# Minibinder interface with a Bacillota thioredoxin-like protein

A tyrosine in a target loop, contacted by both binder helices, is the landmark of this site on a thioredoxin-like fold domain-containing protein from Bacillota.

Target sequence: MKKITMFYLDDCGYCHKAHKALEELYAENPDYEKIEIHAVEESKEPEFADKFDYYATPTFYVDDQKIFEAHIGMTYEQIKKEVKKVLDIAIN

Starting 75-residue minibinder: RRLSRAERLRRIAQLFPRLVREARREFMRQNPGEGGGGEEAAEKNSKKEIEFYKKMNYYAYEIAAKRLLAALAAA

Folding the sequences together gives this model.
Amino acid sequence: MKKITMFYLDDCGYCHKAHKALEELYAENPDYEKIEIHAVEESKEPEFADKFDYYATPTFYVDDQKIFEAHIGMTYEQIKKEVKKVLDIAIN
Amino acid sequence: RRLSRAERLRRIAQLFPRLVREARREFMRQNPGEGGGGEEAAEKNSKKEIEFYKKMNYYAYEIAAKRLLAALAAA
Repeated sequence: MKKITMFYLDDCGYCHKAHKALEELYAENPDYEKIEIHAVEESKEPEFADKFDYYATPTFYVDDQKIFEAHIGMTYEQIKKEVKKVLDIAIN
Repeated sequence: RRLSRAERLRRIAQLFPRLVREARREFMRQNPGEGGGGEEAAEKNSKKEIEFYKKMNYYAYEIAAKRLLAALAAA
């Protein structure tokens, strides 16, 4: 089981969609909740975030590989699909 | 003392995302609440929200590019 790192901002709507998607995915499959997620609010830990090569939030890494980085215009359903993909990669 | 091409590319790869993120955070601080951070709005994409992020990205990438060029010239 691999480790997830998630970068987010509290004032970011796409990030709120990703957090909501996690809640729904956990309810649908409780095994997802066993995956360790290190959630980092980038404005509170900028020096840690500066070691990574992402531009937008939310961004998800599995171990050291960027799997999902949000882009403008993503719907909730699109974000949930990408978050599920991140969980599926980490659980396997 | 000029950086090699490889060193300049490595610096760009490491510095530019940071500069973009810093500029985005600055823009969001000046426009609180426009990023769609409310939980009740989490399932919606509004045209206003999309336009906000487009404007933010235009600002952030332009400022980050100027700052990157200034940082490389100082090295």

All structures and effects on binding here are computational judgments, not measurements. At the start, binder helix 1 lies against target Y55 and the acidic E42, D50 and D53. The connecting loop passes target G13, H16 and K17, and helix 2 covers target Y14, I72 and G73. Each design is built on and compared with the template, meaning the best design so far.

## The connecting loop

N45P, compared with the template, produces about equivalent predicted binding. The asparagine hydrogen-bonds to target K17 and the M74 backbone, whereas proline rests against target G73. The new packing and a backbone bond from binder E43 to target Y76 may offset the loss. The template keeps N45.

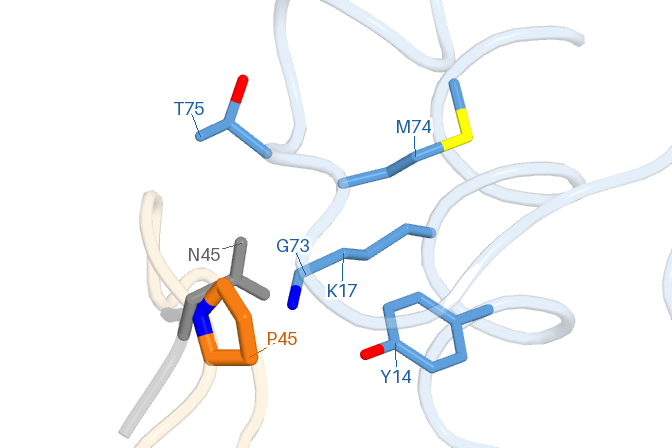
N45P, with the old side chain in gray, the new one in orange, and target Y14, K17, G73, M74 and T75 in blue. Throughout, dashed lines are the polar contacts of just the one model drawn; the description keeps to bonds found in a majority of the models.

If G35A/G37A were made, binding would probably be improved. Binder position 35 keeps its backbone hydrogen bond to target G13, while position 37 trades a backbone bond to target H16 for contact with D11. Alanine may steady this glycine-rich loop, though neither replacement is tested alone. This design becomes the template.

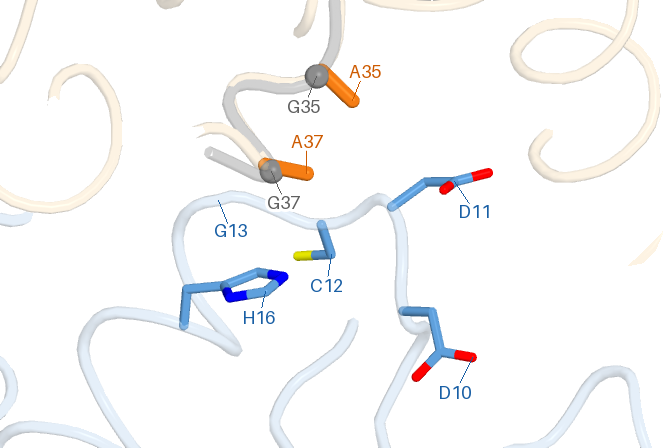
G35A/G37A beside target D11, C12, G13 and H16.

## Helix 1 beside the tyrosine loop

With P17R, the complex is predicted to form more readily. Arginine touches target D53 and Y55 just as proline does, so the gain may come from removing a proline from a helix. Elsewhere, binder R21 reaches target E42 and binder A37 reaches target H16. The replacement is carried forward.

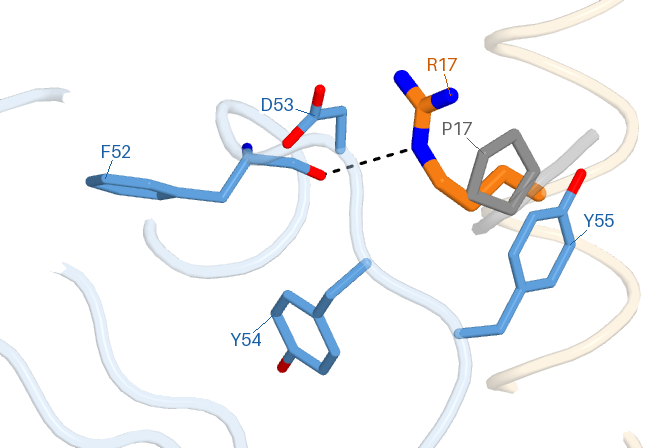
P17R beside target F52, D53, Y54 and Y55.

## Helix 2 and the patch around target I72

The N57D design performs like the template in the prediction. Asparagine only grazes target I72. Aspartate sits against it, but binder I50 loses its own contact there, suggesting little net change at this hydrophobic side chain. N57 stays.

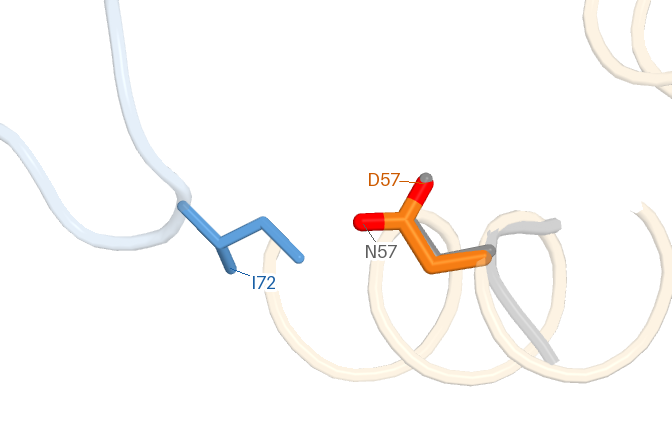
N57D beside target I72.

E49Y/N57L produces far looser predicted binding than the template and is dropped. Tyrosine gives up the salt bridge to target K17 for contacts with G13 and Y14, while leucine meets target I72. Losing the charge pair is a plausible cost, but the two replacements cannot be separated.

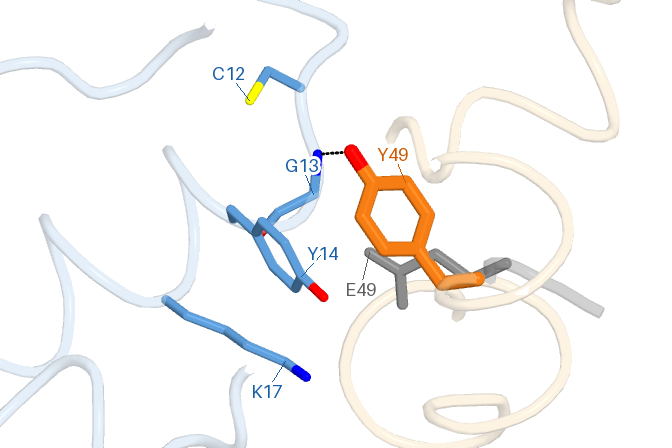
E49Y near target G13, Y14 and K17.

Binding would probably be compromised by I50L/N57I. Leucine keeps contact with target I72 but loses G73. The new isoleucine also meets target I72, as binder K54 leaves it. Shape may matter more on this patch than added hydrophobicity, and the template is unchanged.

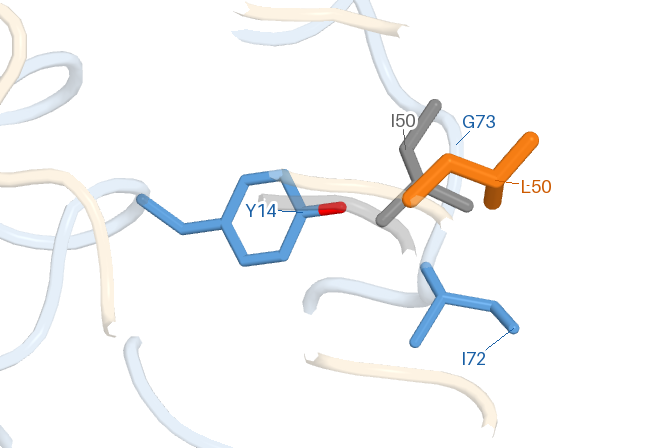
I50L beside target Y14, I72 and G73.

## Around the target's cysteines and acidic patch

If the binder takes on R25G/A37S, the complex is expected to form much less readily. Glycine removes a salt bridge to target E42 and packing against L9 and S43, and it may also weaken helix 1. Serine exchanges alanine's packing against target D11 and H16 for a backbone bond to H16. The arginine looks like the larger loss, though this is not isolated. Neither replacement is kept.

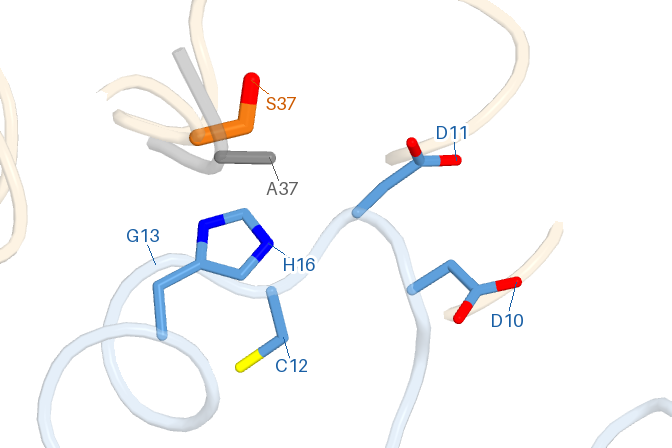
A37S near target D11, C12, G13 and H16.

In the prediction, A37Y/Y53R falls far short of the template and is discarded. Binder Y37 contacts target G13 instead of D11 and H16, and binder A35 loses its backbone bond to that glycine. Binder R53 still lies against target Y14 and I72, but its hydrogen bond moves from the G13 backbone to that of T57. Loop crowding and a charge on a hydrophobic patch could both contribute.

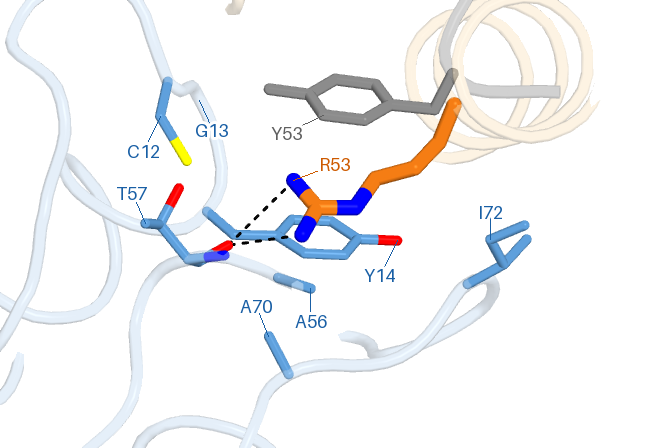
Y53R among target G13, Y14, T57 and I72.

Relative to the template, R21Q/Y61F gives much looser modelled binding and is not adopted. Glutamine bonds to the backbone of target Y54 and Y55, but lacks arginine's salt bridge to D50 and its bond to the A49 backbone. Phenylalanine preserves the contact with target Y55, which points to the arginine as the likelier loss.

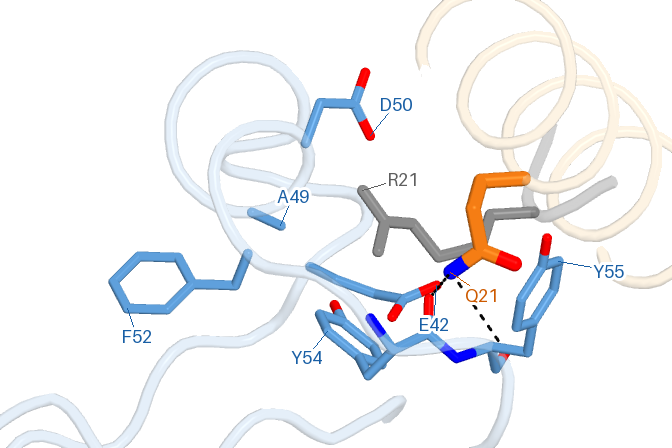
R21Q among target E42, A49, D50, Y54 and Y55.

## Along the target helix bearing Y14, H16 and K17

Were E49W/I50L made, binding would probably be severely compromised. Tryptophan cannot reproduce the salt bridge to target K17, and leucine reshapes the side chain facing target I72 and G73. The binder cannot be placed reliably, so no new contacts are available to explain the result. The template stands.

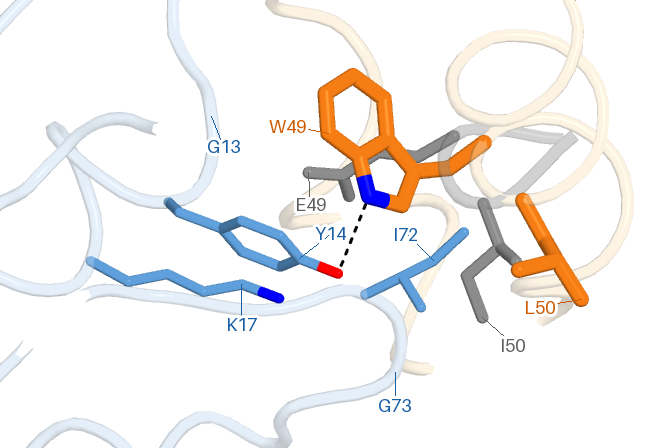
E49W/I50L with target Y14, K17, I72 and G73.

With A37L, the complex is predicted to form less readily. Leucine retains the contacts with target D11 and H16 and adds C12, so local contacts do not explain the decline. Its bulk may shift the binder, since binder I50 comes off target I72. Alanine is retained.

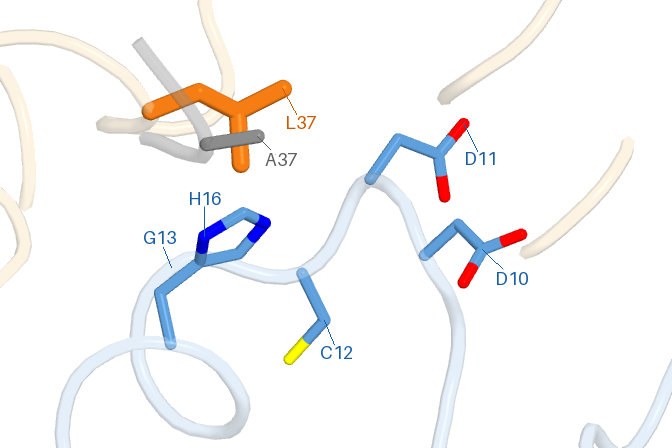
A37L beside target D11, C12 and H16.

The A37K/A42R design is computed to underperform the template and is set aside. Arginine, replacing an alanine that just brushes target K17, forms salt bridges with target E24 and E77 but also approaches the positive K80. Lysine finds no lasting partner, and the bond from binder A35 to target G13 disappears. The new charge pairs apparently fail to compensate for releasing this end of the loop.

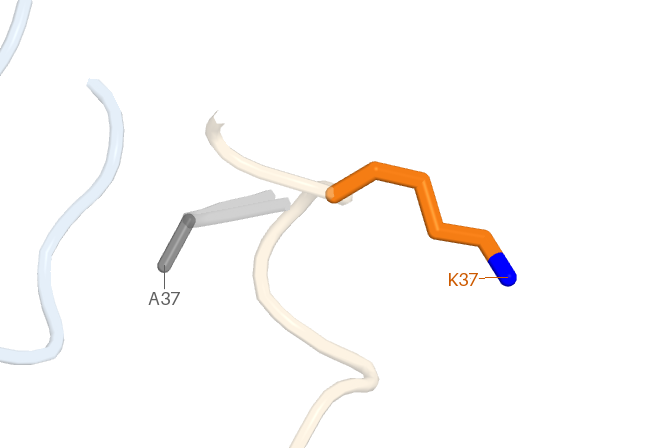
A37K, with the old binder laid onto the new pose and no target residue near enough to draw.

## The tyrosine loop and the rim of the site

R17W/N57Y produces looser predicted binding than the template and is not kept. Tryptophan touches target Y55 but loses D53, while tyrosine spreads across target A56 and I72. Binder R21 also loses its packing against target E42 and Y55, so the larger rings may be disturbing their neighbors.

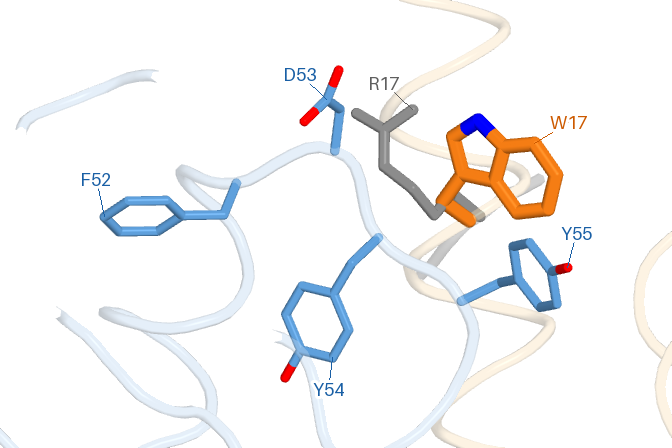
R17W beside target F52, D53, Y54 and Y55.

If N45P/A75Q were made, binding would probably be improved. Proline again meets target G73, and binder E40 and A42 gain contacts with target K17, although binder Y53 loses its bond to target G13. Binder position 75 has no stable contact before or after. In this template N45 has no steady hydrogen bonds to the target to give up, which may explain the difference from N45P in the starting design. A contribution from A75Q cannot be excluded, and both are carried forward.

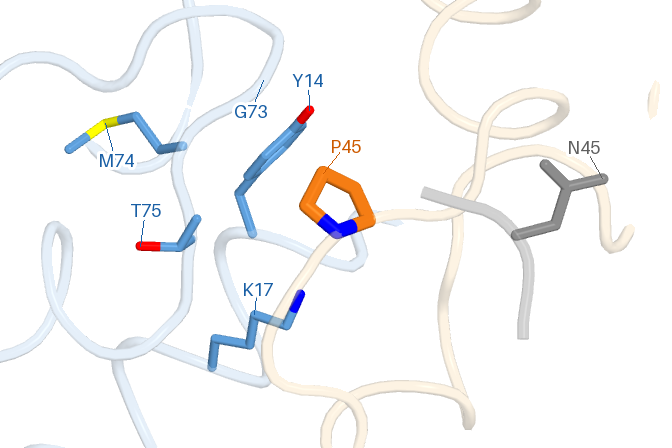
N45P near target K17, G73 and M74, with the old binder laid onto the new pose.

After R18M/K44H, the complex is expected to form about as readily as before. Methionine lies against target D50 as arginine does, and histidine settles onto target T75, which lysine only skims. These contacts seem tolerant of losing positive charge. The template remains as it is.

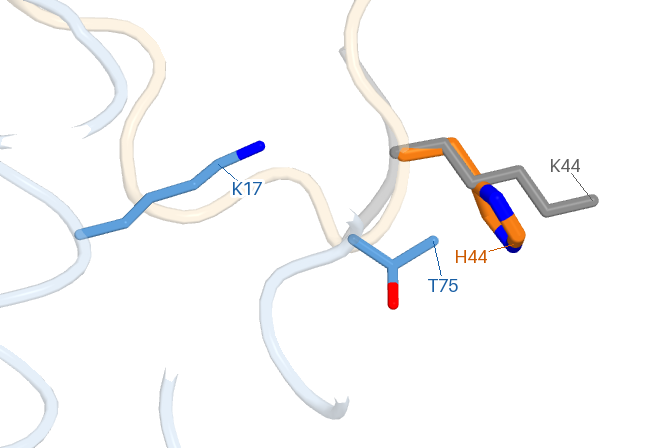
K44H beside target K17 and T75.

## The backbone pocket beside target D50

The R21H/Y61V design is predicted to underperform the template by a wide margin and is dropped. Histidine hydrogen-bonds to target D50 and the Y54 backbone, but loses the salt bridge and the bonds to the A49 and F52 backbone. Valine no longer holds contact with target Y55. Either loss could matter.

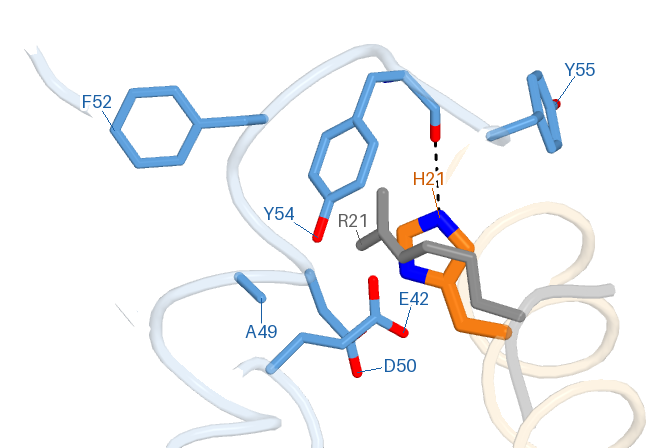
R21H among target A49, D50, F52, Y54 and Y55.

R21K/E40Q gives looser modelled binding, so the template is retained. Lysine preserves the bonds to the backbone of target A49, F52 and Y54, but not the D50 salt bridge or the packing against E42 and Y55. Glutamine keeps contact with target H16 and loses K17. Positive charge alone may not substitute for arginine's broad, flat guanidinium group, though E40Q may share the cost.

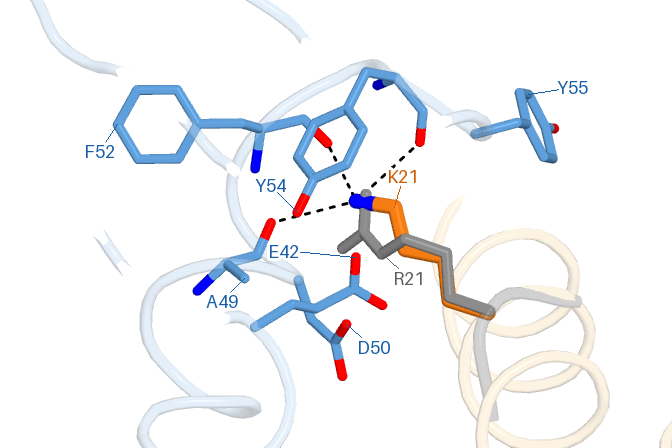
R21K among target E42, A49, D50, F52, Y54 and Y55.

## The whole interface

The best design overall carries P17R/G35A/G37A/N45P/A75Q. Its predicted binding is far better than that of the starting design, and its interface is modelled with confidence.

Final sequence: RRLSRAERLRRIAQLFRRLVREARREFMRQNPGEAGAGEEAAEKPSKKEIEFYKKMNYYAYEIAAKRLLAALAAQ

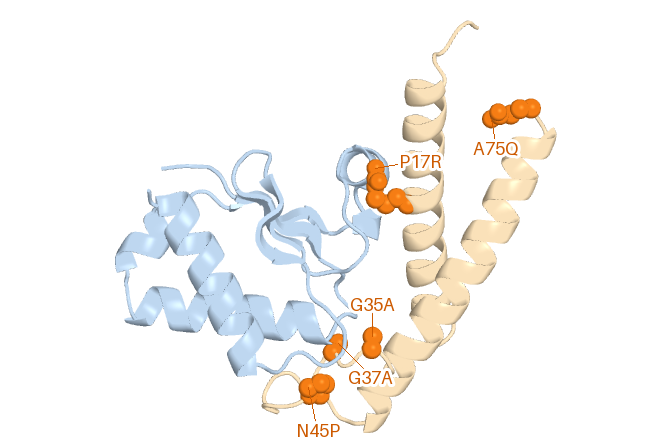
The final complex, with the target in pale blue, the binder in pale orange and side chains that differ from the start as orange spheres.

The predictions favor an arginine-rich helix 1 facing the target's acidic patch. Binder R21 pairs with target D50 and bonds to the nearby backbone, binder R25 pairs with target E42, and arginine is preferred to proline at binder position 17. Binder V20 and Y61 supply nonpolar and aromatic packing around target Y55, while binder I50 and Y53 do the same across target Y14, I72 and G73. In the loop, the favored designs have compact residues that limit flexibility: alanine at 35 and 37 and, in the later context, proline at 45.

The predictions argue against long or bulky side chains at binder position 37. They also disfavor designs that replace binder R21, R25 or Y53, put an aromatic ring at 49 or leucine at 50, or add a large hydrophobic residue at 57, although each of these lessons rests on paired replacements.